Side-chain swaps in a minibinder against a fimbrial protein

The target is a fimbrial protein from Gammaproteobacteria.

Target sequence: MYKNLSRILIGTALLTTGASALAATATTYGGNIHFVGRIVNAACAVSADSTDQTVNLGQYRTAKFAAAGDYSGKVPFTIKLEDCDTAVSTKASVAFNGAADKTDNTVLGVSNAGGGAAGVASGVGIEIRDHLDNVLIPNGASYSAPFTLADGKNILHFTARYKATAKAVTPGEADADATFTMQYQ

Starting binder, the first reference: QDPYAGLSLRELAEALRRDGYPQVAHIKIRGAIYPDDEPIPNGETDDESIERAARENARQARSSDDDYDDQ

A model of the two together, with the target as the first chain:
Amino acid sequence: MYKNLSRILIGTALLTTGASALAATATTYGGNIHFVGRIVNAACAVSADSTDQTVNLGQYRTAKFAAAGDYSGKVPFTIKLEDCDTAVSTKASVAFNGAADKTDNTVLGVSNAGGGAAGVASGVGIEIRDHLDNVLIPNGASYSAPFTLADGKNILHFTARYKATAKAVTPGEADADATFTMQYQ
Amino acid sequence: QDPYAGLSLRELAEALRRDGYPQVAHIKIRGAIYPDDEPIPNGETDDESIERAARENARQARSSDDDYDDQ
């Protein structure tokens, strides 16, 4: 990262520092400067522990999934918020975004997440629910019921589980990747 | 003059979070389905598997200084 902004007009050519712009990586001089994400009225910061977490769902047998719509047991997970300021917002909601199952768009499709082919389970997807047990469709636009915030740290509770999306479930790795977005109210 | 000078990627991400910049937020979800006629490697029941997964998820959710070696 540049300290002096010498190739960027911000620091070198015009005596204008980067004071008026968000620092960007190798964004070239005269190039566009983009914020990662969007400027929002954010009441909280998502904890580093939650911005790139791994959620484990455990191990199950194919007999658990005798028919489409059968579930594994729910496994809890959380998103941790820090530095919440209820003078800014008193509610937070979460939407998840990932590749949906091909036959059931209410669940995440499974893969080996890293692209390995052999041994990937089929006929299951991953259902996420919020603290009121609402299904969160992983389309980036289905927000959870609002969580009421307190000042400081807040822990948002969710569950995930496997759901059979076909009559026949085959064994294998059953992984998914997703992102999430916060909305404050 | 650069408040982020000299930071590692982890330190930079933490500083940006503290300063209120949006972050890319990822969740990796992991698990496995086994054939009915094979033992699961640890001999876990479904309930034991759920309980272990829940403990691991809870441990990751805590703000843990153990994860930051250079501080």

All structures and binding effects described here are predicted by computation; none has been measured in a laboratory.

The first mutant, I33L in the binder's second strand, is predicted to weaken binding greatly. Ile33 nestles among target Thr62, Phe65, Ala121, Tyr162 and Pro171, with a backbone hydrogen bond to target Gly172. With leucine, the binder can no longer be placed reliably. Both residues are hydrophobic and equal in size, so this pocket probably selects for isoleucine's branching close to the backbone. Ile33 stays.

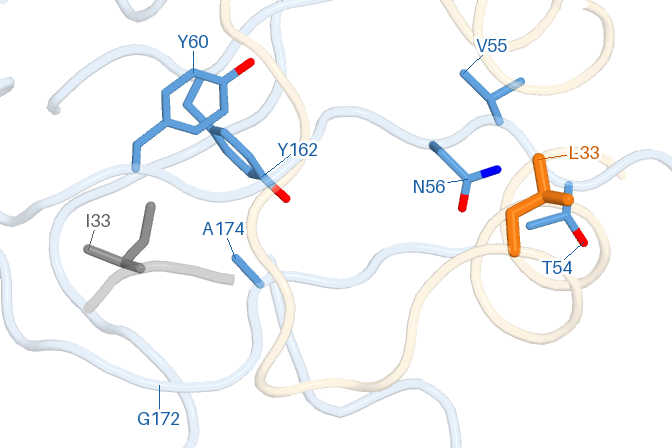
I33L laid onto the reference pose, with the old side chain gray, the new one orange and target residues, including Tyr60, Tyr162 and Gly172, blue. Throughout, dashed lines are the polar contacts of just the one model drawn; the text goes by what most predictions agree on, which may be fewer bonds.

Y34L, one position along, gives a poorer predicted binder and is set aside. Tyr34 lies against target Gln59 and pairs its backbone with target Tyr60 and Thr62. Leucine keeps all this and also touches target Arg61, but binder Arg30 loses its hydrogen bond to target Ala176 and its salt bridge with target Asp177. The flat ring may help seat the neighboring strands.

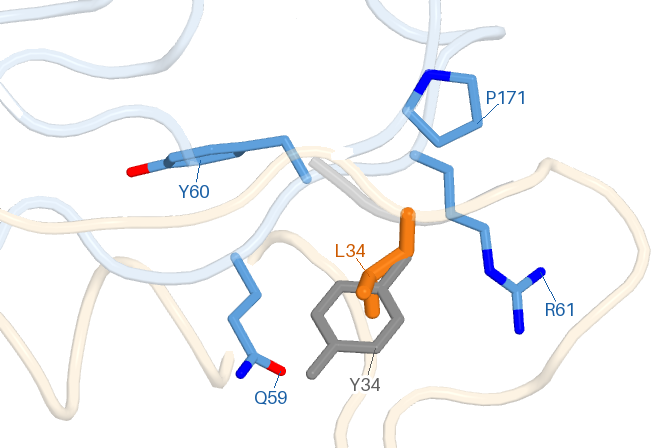
Y34L beside target Gln59, Tyr60, Arg61 and Pro171.

With the paired loop swaps E44Y and S64Y, predicted affinity decreases. Binder position 44 only grazes target Gln59 with either side chain. Binder Ser64 hardly reaches target Asp49, whereas Tyr64 bonds to it through the backbone and also hydrogen-bonds to target Glu82. These gains do not explain the decline, and neither swap can be blamed alone. Both are dropped.

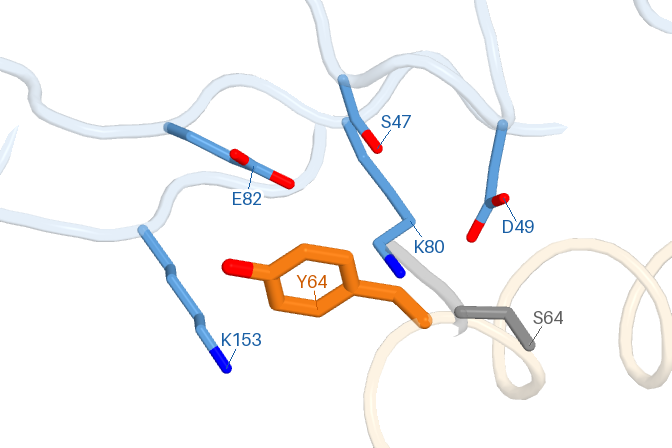
S64Y, with the old binder laid onto the new pose, near target Asp49, Lys80 and Glu82.

S63W leaves predicted binding about the same. In the binder's tail, Ser63 just brushes target Lys80, while the broad tryptophan ring spreads over target Ser47, Lys80, Glu82, Lys153 and Ile155. That patch is mostly polar, so covering it may bring little hydrophobic reward. The reference is unchanged.

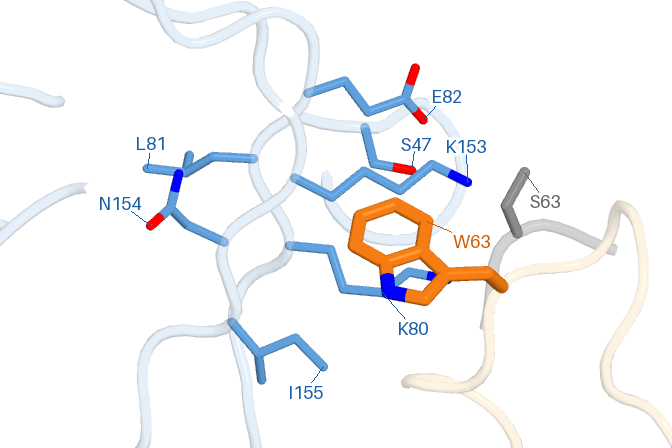
S63W among target Ser47, Lys80, Glu82, Lys153 and Ile155.

Predicted affinity holds steady with G6N, in the loop near the binder's amino terminus. Neither glycine nor asparagine keeps a lasting contact with the target, which fits the outcome. Hydrogen bonds appear elsewhere, as between binder Ser64 and target Asp49, without evident benefit. Gly6 is retained.

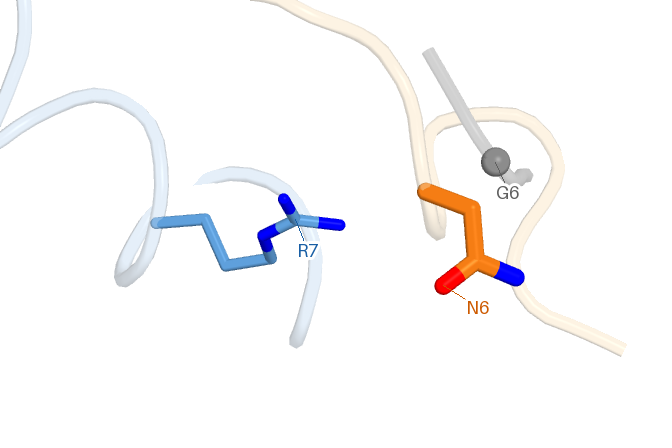
G6N, with the old binder laid onto the new pose, and target Arg7.

A54Q, in the binder's second helix, is predicted to diminish binding and is not kept. Alanine and glutamine both rest on target Pro76, but in the mutant binder Asp46 leaves target Tyr60, binder Ile50 leaves target Val75, and binder Asn57 loses its hydrogen bond to the Pro76 backbone. The longer side chain probably nudges the helix away where a methyl group lets it lie close.

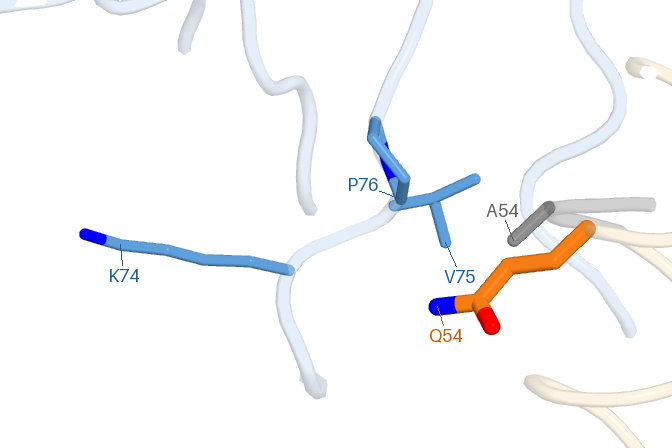
A54Q facing target Lys74, Val75 and Pro76.

The Y34M mutant is less likely to bind, by the model. Like leucine, methionine preserves the backbone pairing and the contact with target Gln59 while adding target Arg61. Binder Arg30 again lets go of target Ala176 and Asp177. Since a branched and a flexible hydrophobic chain fare alike, tyrosine's ring or hydroxyl seems to matter, and Tyr34 stays.

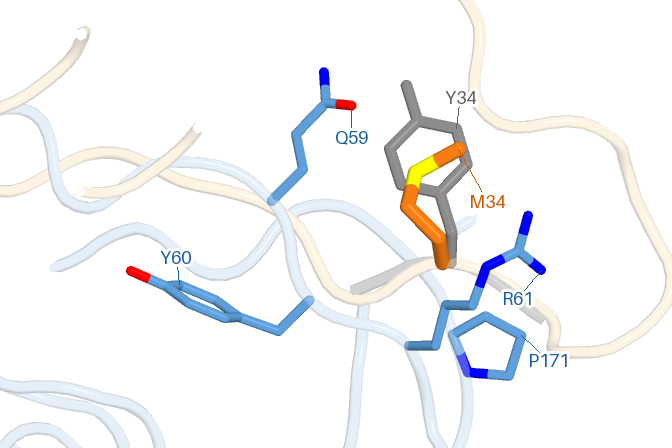
Y34M beside target Gln59, Tyr60, Arg61 and Pro171.

Combining I29T with N57S makes a far poorer predicted binder. In the reference, Ile29 of the first strand reaches target Leu57 and Ile126, while Asn57 of the second helix touches target Val55 and hydrogen-bonds to the target backbone at Asn56 and Pro76. The mutant's placement is too uncertain to read contacts from. Threonine may bring a hydroxyl into a hydrophobic site, and serine may be too short for asparagine's bonds, but their effects cannot be separated. Neither is kept.

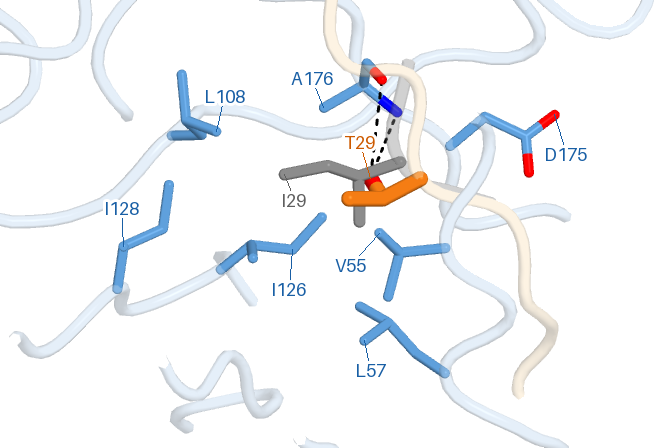
I29T among target Val55, Leu57, Leu108, Ile126 and Ile128.

A53K is predicted to weaken binding. On the binder's second helix, Ala53 sits against target Asn56 and Leu57; lysine meets Asn56 and Gly58 instead. Binder Ile50 also parts from target Val75, and binder Gln60 loses its hydrogen bond to target Thr54. As at position 54, there appears to be little room for a long side chain, and alanine remains.

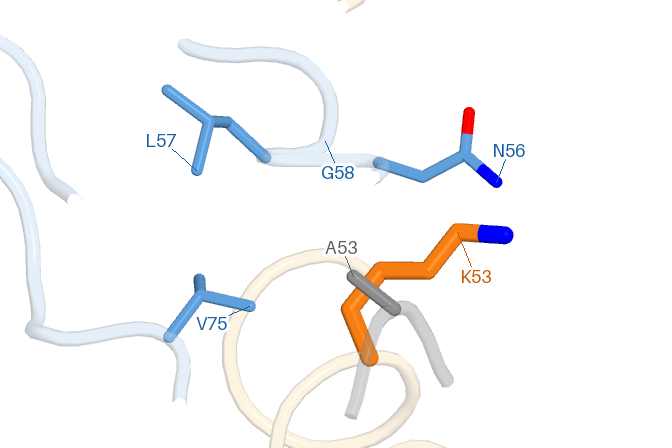
A53K next to target Asn56, Leu57, Gly58 and Val75.

I50T, on the same helix, is predicted to strengthen binding. Ile50 touches target Tyr60, Gly73 and Val75. The smaller threonine keeps the Gly73 contact and hydrogen-bonds to Tyr60, which suggests that a compact polar group suits this spot. Nearby, binder Asp46 trades its salt bridge with target Lys64 for simple contact. This mutant becomes the reference.

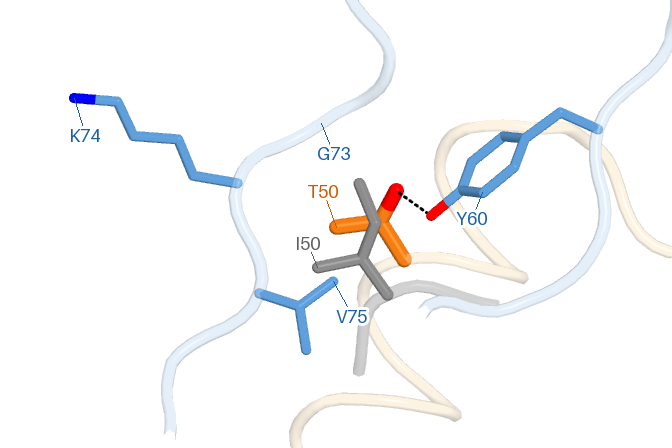
I50T with target Tyr60, Gly73, Lys74 and Val75.

When A25H and I40L are added together, predicted affinity increases. Ala25, in the binder's first strand, touches target Thr51 and Phe180 and pairs with the Phe180 backbone. Histidine retains these contacts, extends to target Val46 and hydrogen-bonds to Thr51. At binder loop position 40, leucine covers target Gln59, Tyr60 and Arg61 just as isoleucine does. Elsewhere, binder Leu9 and Arg10 gain contacts, while binder Lys28 loses its salt bridge with target Asp52. Histidine may fill spare room, but neither swap is tested alone. Both enter the reference.

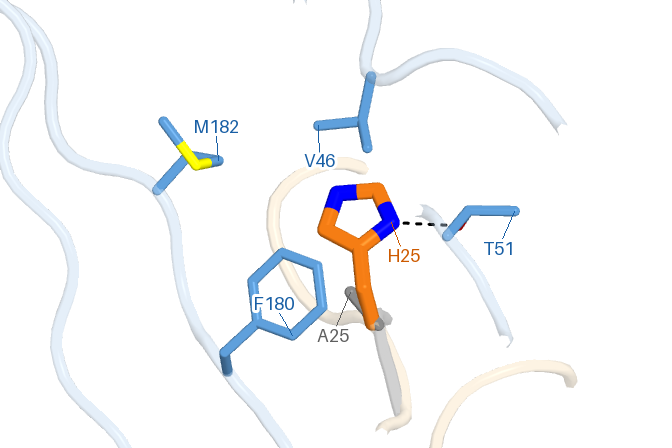
A25H among target Val46, Thr51, Phe180 and Met182.

Q23N, in the loop before the first strand, yields a better predicted binder and is carried forward. Gln23 leans on target Thr181 and Met182 and shares a backbone hydrogen bond with Met182. Asparagine offers the same amide on a shorter chain and keeps only the Met182 interactions, so the contacts do not account for the gain.

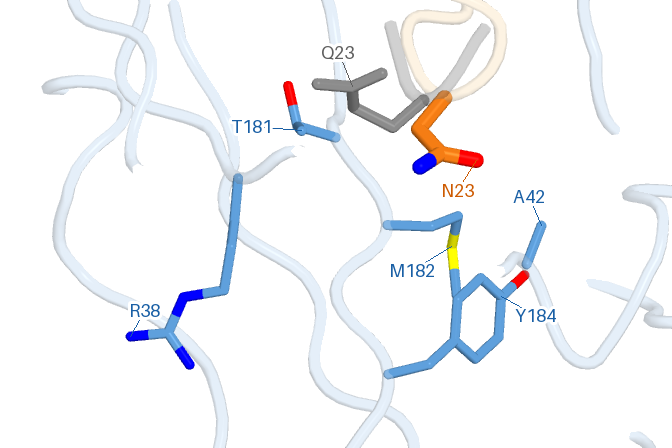
Q23N near target Ala42, Thr181, Met182 and Tyr184.

D2Q makes no appreciable difference to predicted binding. The swap removes a negative charge near the binder's amino terminus, where neither side chain steadily engages the target. Contacts shift around binder Asn23 and elsewhere with no clear net effect, and the reference keeps Asp2.

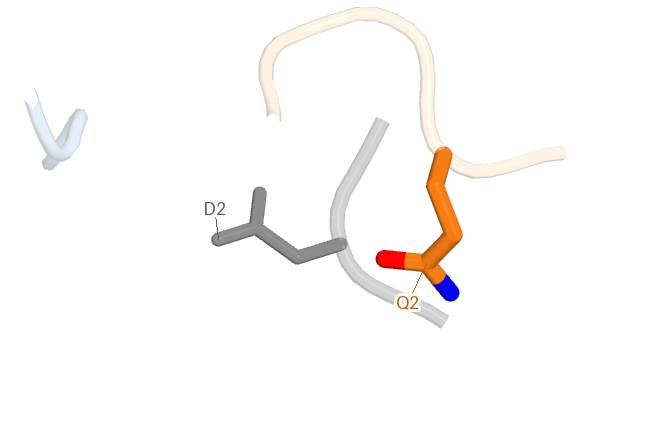
D2Q, with the old binder laid onto the new pose and no target residue close enough to draw.

With N23S, predicted affinity decreases, so Asn23 stays. Serine holds target Met182 much as asparagine does, while binder Leu12 loses target Ile33 and binder Leu9 picks up target Thr28. Asparagine thus outranks both a longer and a shorter polar residue. Its length or backbone preferences may suit this loop, though the local contacts do not show why.

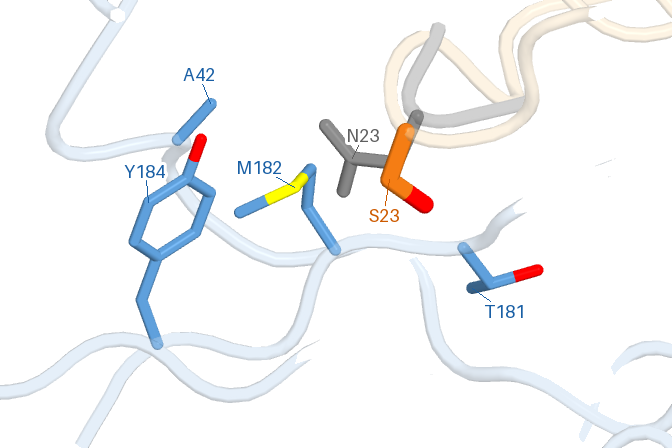
N23S near target Ala42, Thr181, Met182 and Tyr184.

The D46E mutant is about as likely to bind as the reference, by the model. In the binder's second helix, Asp46 touches target Tyr60 and Lys64 and hydrogen-bonds to the backbone of target Arg61. Glutamate gives up Lys64 and adds a salt bridge with Arg61, while binder Glu38 loses its backbone bond to that arginine. The changes may cancel, and the swap is not adopted.

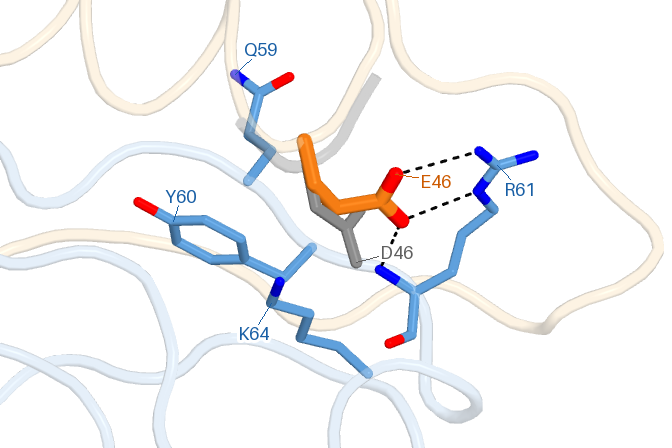
D46E with target Gln59, Tyr60, Arg61 and Lys64.

The best design of the series carries Q23N, A25H, I40L and I50T. It is a far better predicted binder than the start, and its interface is modelled with confidence.

Final sequence: QDPYAGLSLRELAEALRRDGYPNVHHIKIRGAIYPDDEPLPNGETDDESTERAARENARQARSSDDDYDDQ

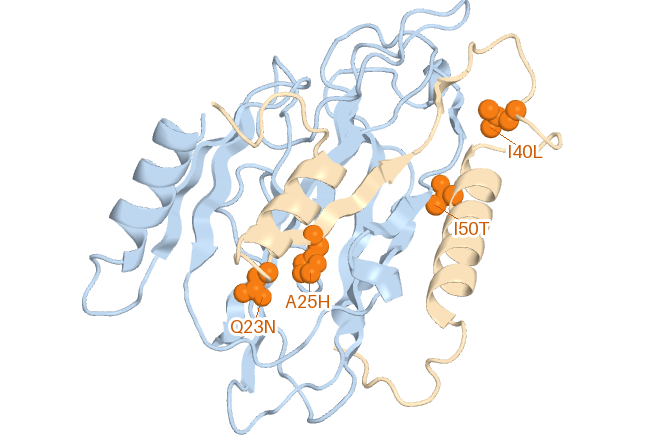
The whole final complex, with the target pale blue, the binder pale orange and side chains that differ from the start as orange spheres.

Against this target, the predictions favor a binder whose residues 23 to 34 pair with the target backbone while Ile27, Ile29 and Ile33 point into hydrophobic sites. They favor isoleucine over leucine at binder position 33, tyrosine over leucine or methionine at 34, and asparagine over glutamine or serine at 23. His25 and Leu40 are favored as a pair. Along the binder's second helix, the preference is for a hydrogen-bonding threonine at 50 and small alanines at 53 and 54, with either acidic residue serving at 46.

The predictions argue against long side chains at 53 and 54, against combining threonine at 29 with serine at 57, and against paired tyrosines at 44 and 64. The swaps near the amino terminus and the tryptophan at 63 offer no predicted gain, so extra contact alone is a poor guide to what this target prefers.